The target is bacteriohemerythrin from a Rhodospirillales bacterium. Its site is a helical surface where small and hydrophobic side chains lie among charged ones, mostly glutamates.

Target sequence: MALMTWKDAFKCGNPSVDHEHEVLINLINEMHGKAGADCSPDGAEDVIKQYLGEIHALIEAHFALEEKIMRGIGFKGYAAHKEDHEKLLDEIRDIMESVTEDSWEDYEKDLAKSMSRWFGVHFATYDRDFHSAHSG

Starting minibinder, 63 residues: MSPALRKLKSYFKKALENSSRLSPIIKEVYSDKIDDYVERYGEKGGKEAIELLTRIFKRLFGL

Co-folded model of the target and the binder:
Amino acid sequence: MALMTWKDAFKCGNPSVDHEHEVLINLINEMHGKAGADCSPDGAEDVIKQYLGEIHALIEAHFALEEKIMRGIGFKGYAAHKEDHEKLLDEIRDIMESVTEDSWEDYEKDLAKSMSRWFGVHFATYDRDFHSAHSG
Amino acid sequence: MSPALRKLKSYFKKALENSSRLSPIIKEVYSDKIDDYVERYGEKGGKEAIELLTRIFKRLFGL
Repeated sequence: MALMTWKDAFKCGNPSVDHEHEVLINLINEMHGKAGADCSPDGAEDVIKQYLGEIHALIEAHFALEEKIMRGIGFKGYAAHKEDHEKLLDEIRDIMESVTEDSWEDYEKDLAKSMSRWFGVHFATYDRDFHSAHSG
Repeated sequence: MSPALRKLKSYFKKALENSSRLSPIIKEVYSDKIDDYVERYGEKGGKEAIELLTRIFKRLFGL
């Protein structure tokens, strides 16, 4: 069962950005499937930390792409988006640090909450302003 | 940084440059990201950082 479902509402209209959003959601769901089905308590912490590391790195690269596009078009919302990008990266790092042998089972709630918050804010603000700048 | 790490970074960047499938903006983003990760993690973690970006790159582009 998927932790997050890809939706057309997550599409912003830039094919490269949309592709990376979809890959990110697929990676999160892959971690969810591995951690929930196959892990013993002894191995689950390492698997989760490895996936969270990949998710964090993918998000960093994704934000670098978005920020470069925003700067290239003079996007007025750039500073606010960059600040929220930093906030999400900090939230993911905090989740990674919270994963221990005694607490690894609760990371999914925090991750789903942070990702849903970011996607909600991101699409409410980015699509509105990005569409205005790039809609032809 | 060591010559070995410098060569690994250069190899990653050349793979980006030589790709016919990647757009210029993607090449630039990942070239900058590899520089950032190697600088951030240094000699101790730089190989792992390159491996991590390689895994991400494969997920995104099917390298």

Binder helix 2 lays I25, I26 and V29 around target L65, while its E28 pairs with target K68. Helix 3 sets L52 and I56 against target A57 and L58, with its R55 and R59 reaching target E54. All structures and shifts in binding here are computed from modelled interfaces, not measured. Each mutant is built on the parent sequence, the best design so far, and every change is in the binder.

## Mutant 1

Y30→F, R59→V | predicted affinity flag: DOWN, sharply. In the parent sequence, Y30 rests on target A61, and R59 touches target L27 and forms salt bridges with E30 and E54. The mutant has no reliable placement. Valine cannot supply those bridges, a plausible cost, though position 30 also loses its hydroxyl.

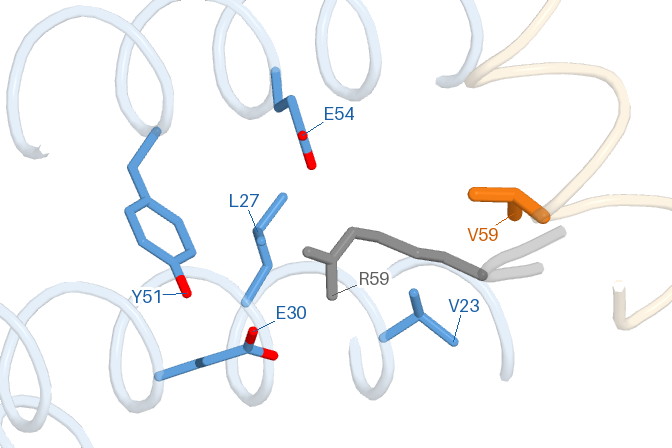
R59→V overlaid on the parent pose near target L27, E30 and E54, with the old side chain gray, the new one orange and target residues blue. The close-ups each come from a single predicted structure, whose polar contacts are dashed; a bond that most other predictions lack is treated as absent in the text.

## Mutant 2

The P3→E, L52→F variant's predicted affinity rises above that of the parent sequence. Position 3, in helix 1, has no stable target contact either way. Where L52 met target A57, F52 lies on G53 and E54, perhaps using the room that glycine leaves for a ring. Binder Y37 gains a hydrogen bond to the target A61 backbone, R59 picks up target L58, and L60 leaves target H19, E20 and V23 for A61. Both changes carry forward, their effects unseparated.

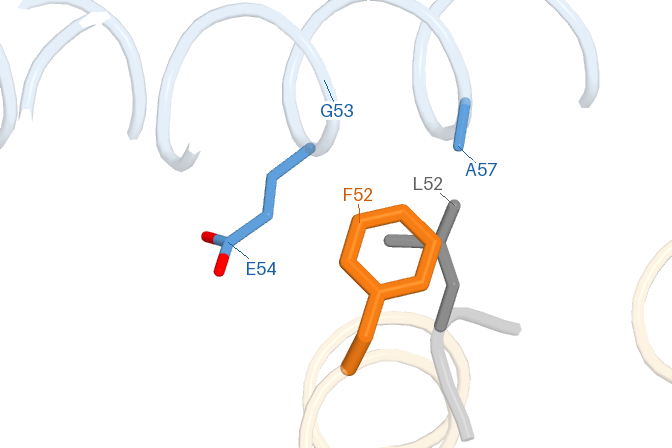
L52→F beside target G53, E54 and A57.

## Mutant 3

With E28→L and R55→L, this binder is predicted to grip the target far worse. Leucine can replace neither the salt bridge from E28 to target K68 nor that from R55 to target E54. No dependable pose emerges, so lost charge pairing is only the likely explanation.

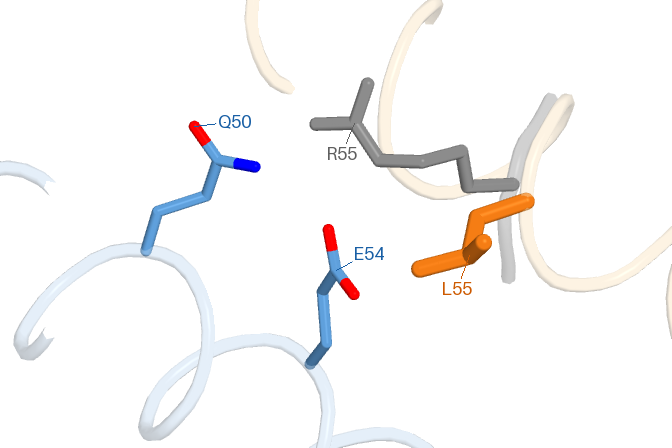
R55→L overlaid on the parent pose near target Q50 and E54.

## Mutant 4

Y37→F, I56→V | predicted affinity flag: FLAT. F37 still sits against target A57 and E60 but, without a hydroxyl, gives up the hydrogen bonds to the A57 and A61 backbone. V56 touches target E54 and A57, as I56 does. The pair seems tolerated because the packing survives, but neither change is kept.

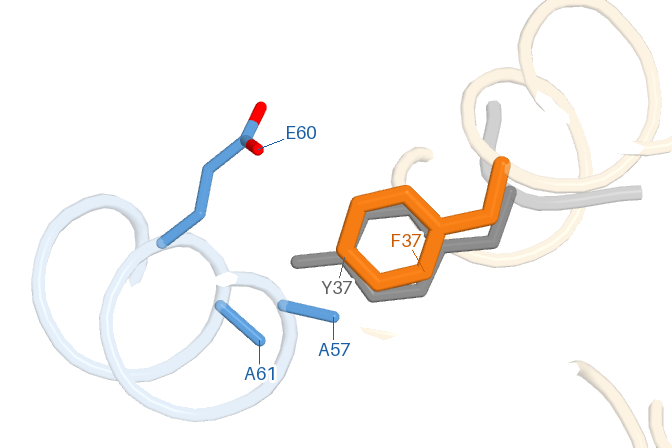
Y37→F beside target A57, E60 and A61.

## Mutant 5

The R55→K, I56→L variant's modelled affinity sinks far below that of the parent sequence. Charge and hydrophobicity are conserved, yet the binder cannot be placed with confidence. Shape may matter: lysine lacks the broad guanidinium group that R55 offers target E54, and leucine branches differently from I56 beside target A57.

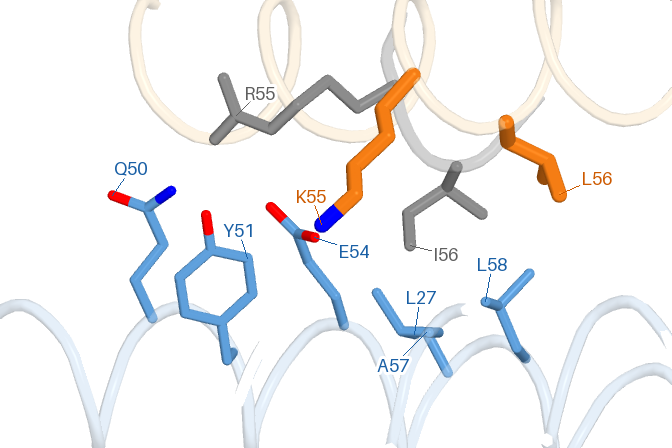
R55→K and I56→L overlaid on the parent pose near target Q50, E54, A57 and L58.

## Mutant 6

With I25→Y and K33→V, the expected grip is much weaker. I25 normally nestles against target K68 and I69, while K33 pairs with target E60 and touches A61. The mutant's pose is uncertain. Tyrosine may be too bulky, and valine has neither the charge nor the reach of lysine.

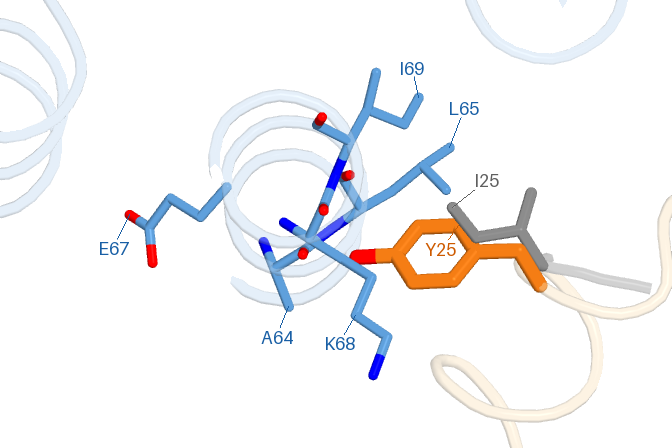
I25→Y overlaid on the parent pose near target L65, K68 and I69.

## Mutant 7

E28→R, L60→M | predicted affinity flag: DOWN, sharply. Arginine puts a positive charge where E28 paired with target K68, and methionine replaces a branched side chain resting on target L58 and A61. Repulsion is a reasonable guess, but there is no trustworthy pose to check it against.

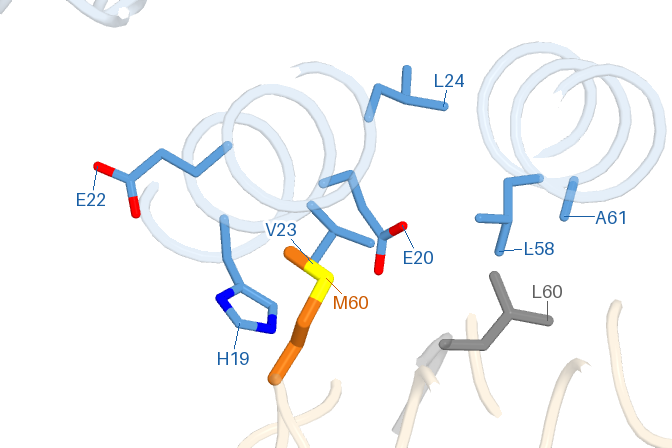
L60→M overlaid on the parent pose near target V23, L58 and A61.

## Mutant 8

The V29→T, I56→V variant's computed affinity falls far below that of the parent sequence. V29 sits among target A64, L65 and K68, where the similarly sized threonine would bring a hydroxyl into largely nonpolar packing. The placement is unreliable, but V56 is tolerated in mutant 4, so suspicion leans toward T29.

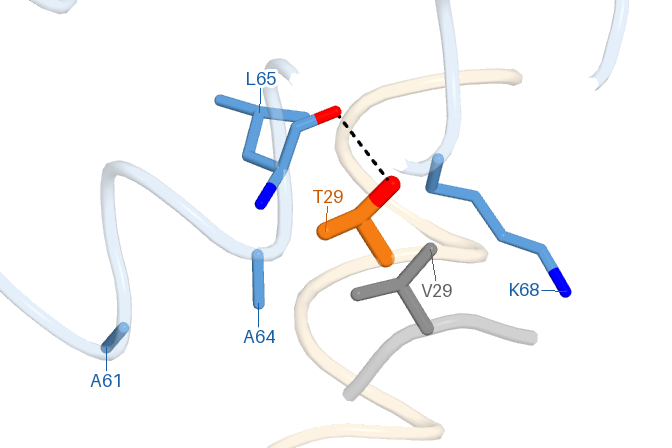
V29→T beside target A64, L65 and K68.

## Mutant 9

With E28→V and R55→P, this binder is modelled to hold the target far less well. As in mutant 3, the partners of target K68 and E54 are removed and no clear pose results. Proline also lacks a backbone NH and may distort helix 3.

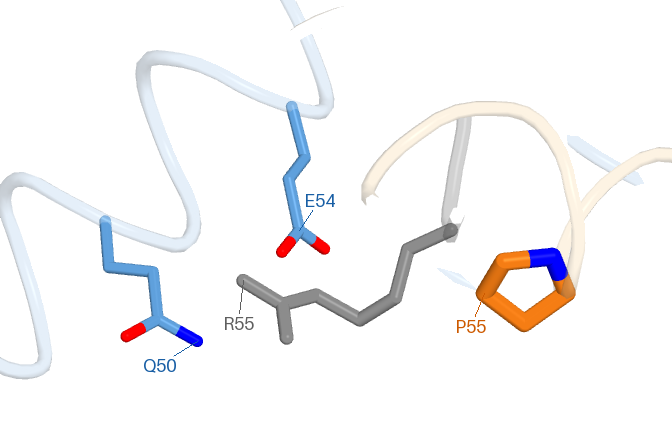
R55→P overlaid on the parent pose near target Q50 and E54.

## Mutant 10

F52→L, I56→L | predicted affinity flag: DOWN, sharply. The reversion takes the ring off target G53 and E54, and L56 alters the branching next to target E54 and A57. The new contacts are unresolved. L56 also appears in mutant 5, but is never tested alone.

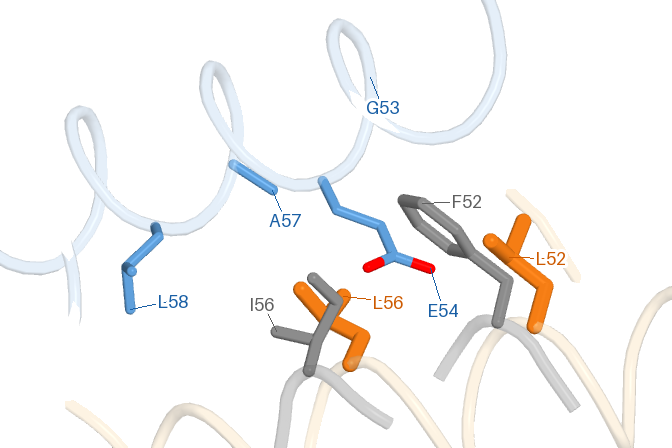
F52→L and I56→L beside target G53, E54, A57 and L58.

## Mutant 11

The K33→L, I56→M variant's predicted affinity drops far below that of the parent sequence. Leucine cannot pair with target E60 as K33 does, and methionine may be too long for the spot against target E54 and A57. With no settled pose, either could be responsible.

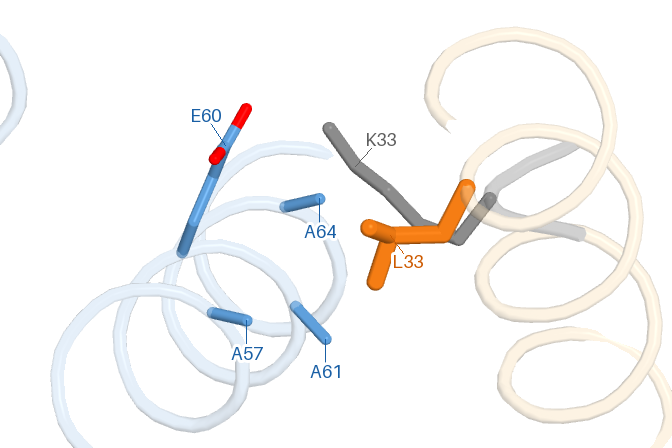
K33→L overlaid on the parent pose near target E60 and A61.

## Mutant 12

With I26→R and I56→V, this binder is predicted to grip the target better. I26 touched only target L65. R26 keeps that contact, reaches target S16 and G136, forms a salt bridge with E20 and hydrogen-bonds to the G136 backbone. Arginine seems suited here, with a stem that packs and a tip that finds polar partners. V56 retains target E54 and A57. Neither change is tested alone, and both carry forward.

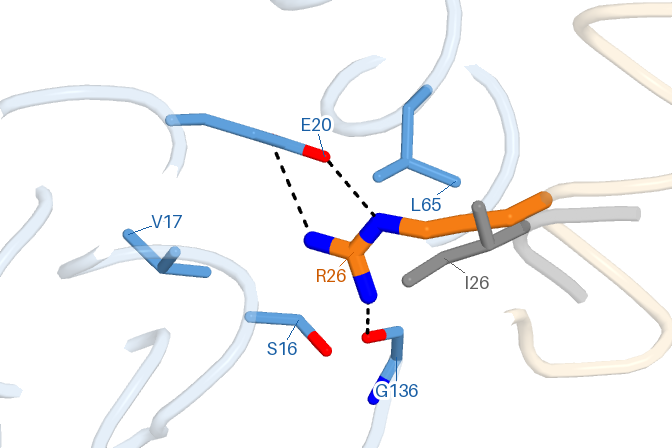
I26→R beside target S16, E20, L65 and G136.

## Mutant 13

K9→R, D36→E | predicted affinity flag: FLAT. Position 9, in helix 1, makes no lasting contact before or after. E36, like D36, leaves a negative charge near target E60. The interface chemistry appears little altered, and the parent sequence stands.

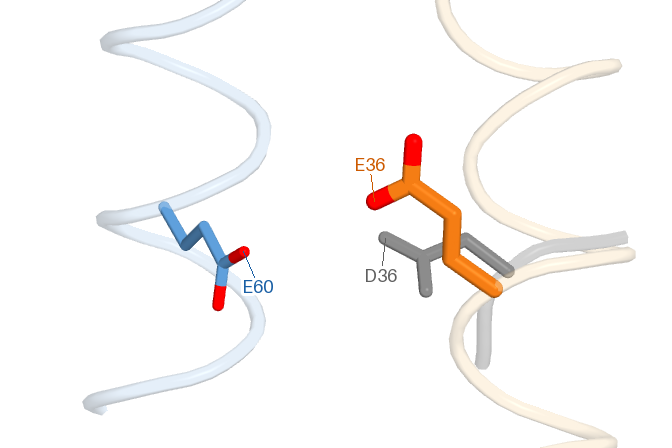
D36→E beside target E60.

## Mutant 14

The F52→H, L60→E variant's modelled affinity sinks far below that of the parent sequence. H52 keeps target G53 and E54 and adds Q50, but the new glutamate leaves target L58 and A61 for V23, perhaps because charge suits that nonpolar patch poorly. Binder K33 and Y37 lose contacts around target A57 and A61, where binder L53 now settles, and binder Y41 hydrogen-bonds to target E60. These gains apparently do not compensate.

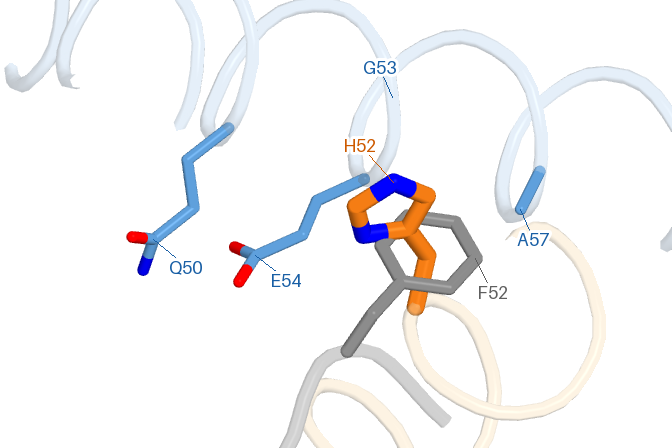
F52→H beside target Q50, G53 and E54.

## Mutant 15

With K33→H and R55→K, the computed grip is much weaker. H33 still touches target A61 and K55 still touches target E54, but the salt bridges to E60 and E54 disappear, along with the Q50 contact. A new hydrogen bond from binder Y37 to target E60 seems a poor substitute.

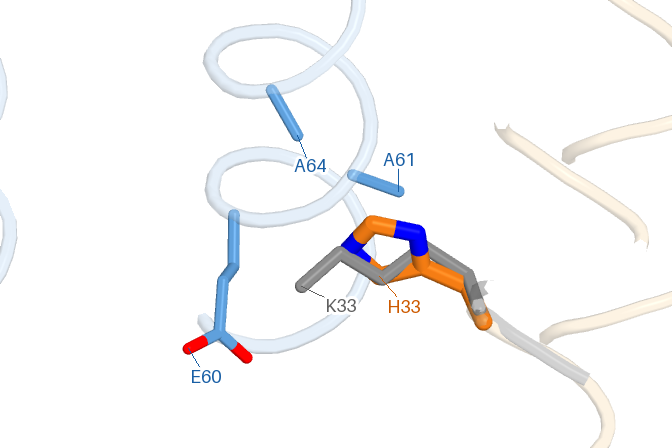
K33→H beside target E60, A61 and A64.

## Mutant 16

F52→W, L60→I | predicted affinity flag: FLAT. W52 covers target G53 and E54 and adds a hydrogen bond to the Q50 backbone, while I60 keeps target L58 and A61. Binder R55 loses its packing against target Q50 and E54, and V56 comes off target A57. Gains and losses may cancel, and neither change is kept.

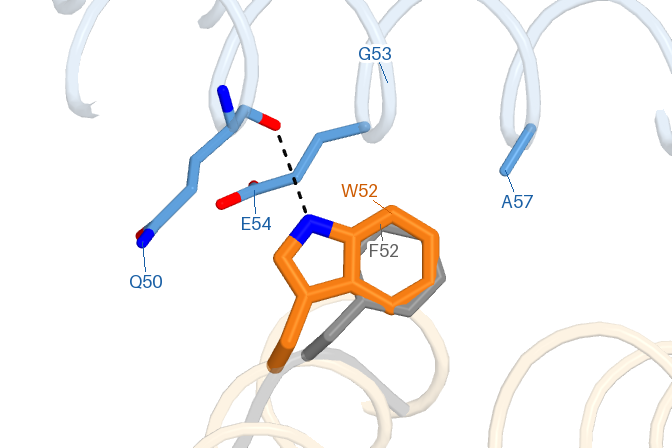
F52→W beside target Q50, G53 and E54.

## Mutant 17

The E28→K, R59→E variant's expected affinity falls far below that of the parent sequence. Both changes reverse a paired charge: K28 would face target K68, and E59 would face target E30 and E54. No convincing pose is found, consistent with repulsion at either spot.

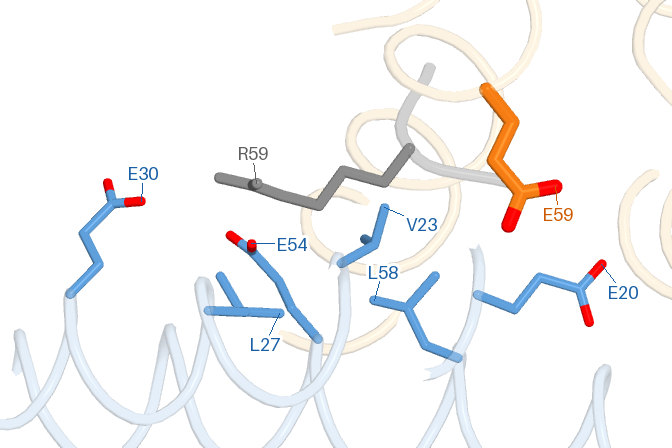
R59→E overlaid on the parent pose near target L27, E30 and E54.

## Final design

Mutant 12 is the best overall, carrying P3→E, I26→R, L52→F and I56→V. It is predicted to bind far better than the start, with a confidently modelled interface.

Final sequence: MSEALRKLKSYFKKALENSSRLSPIRKEVYSDKIDDYVERYGEKGGKEAIEFLTRVFKRLFGL

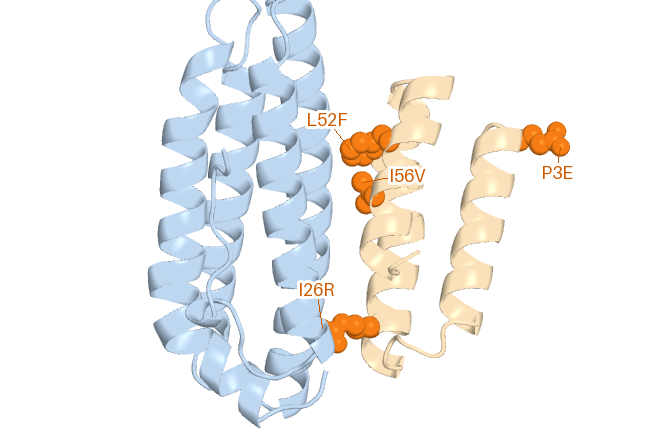
The final complex, with the target pale blue, the binder pale orange and side chains that differ from the start as orange spheres.

## What the target wants

The predictions favor nonpolar packing from binder helices 2 and 3, surrounded by complementary charges. Binder I25 and V29 cover the region around target L65. On helix 3, the favored side chains are a large aromatic at 52 (F or W), a β-branched one at 56 (V or I) and a branched hydrophobe at 60 (L or I). At binder position 37, the ring may matter more than the hydroxyl.

Among charges, the preferred design points R26 at target E20, K33 and R40 at target E60, R55 and R59 at target E54, and E28 at target K68. R59 also reaches target E30.

The predictions disfavor removing or reversing the charges at binder positions 28, 33, 55 and 59, and even mutants with lysine at 55 fare poorly. So do those with tyrosine at 25, threonine at 29, leucine or methionine at 56, and glutamate or methionine at 60. Every change is tested with a partner, so each preference for a single position remains an inference.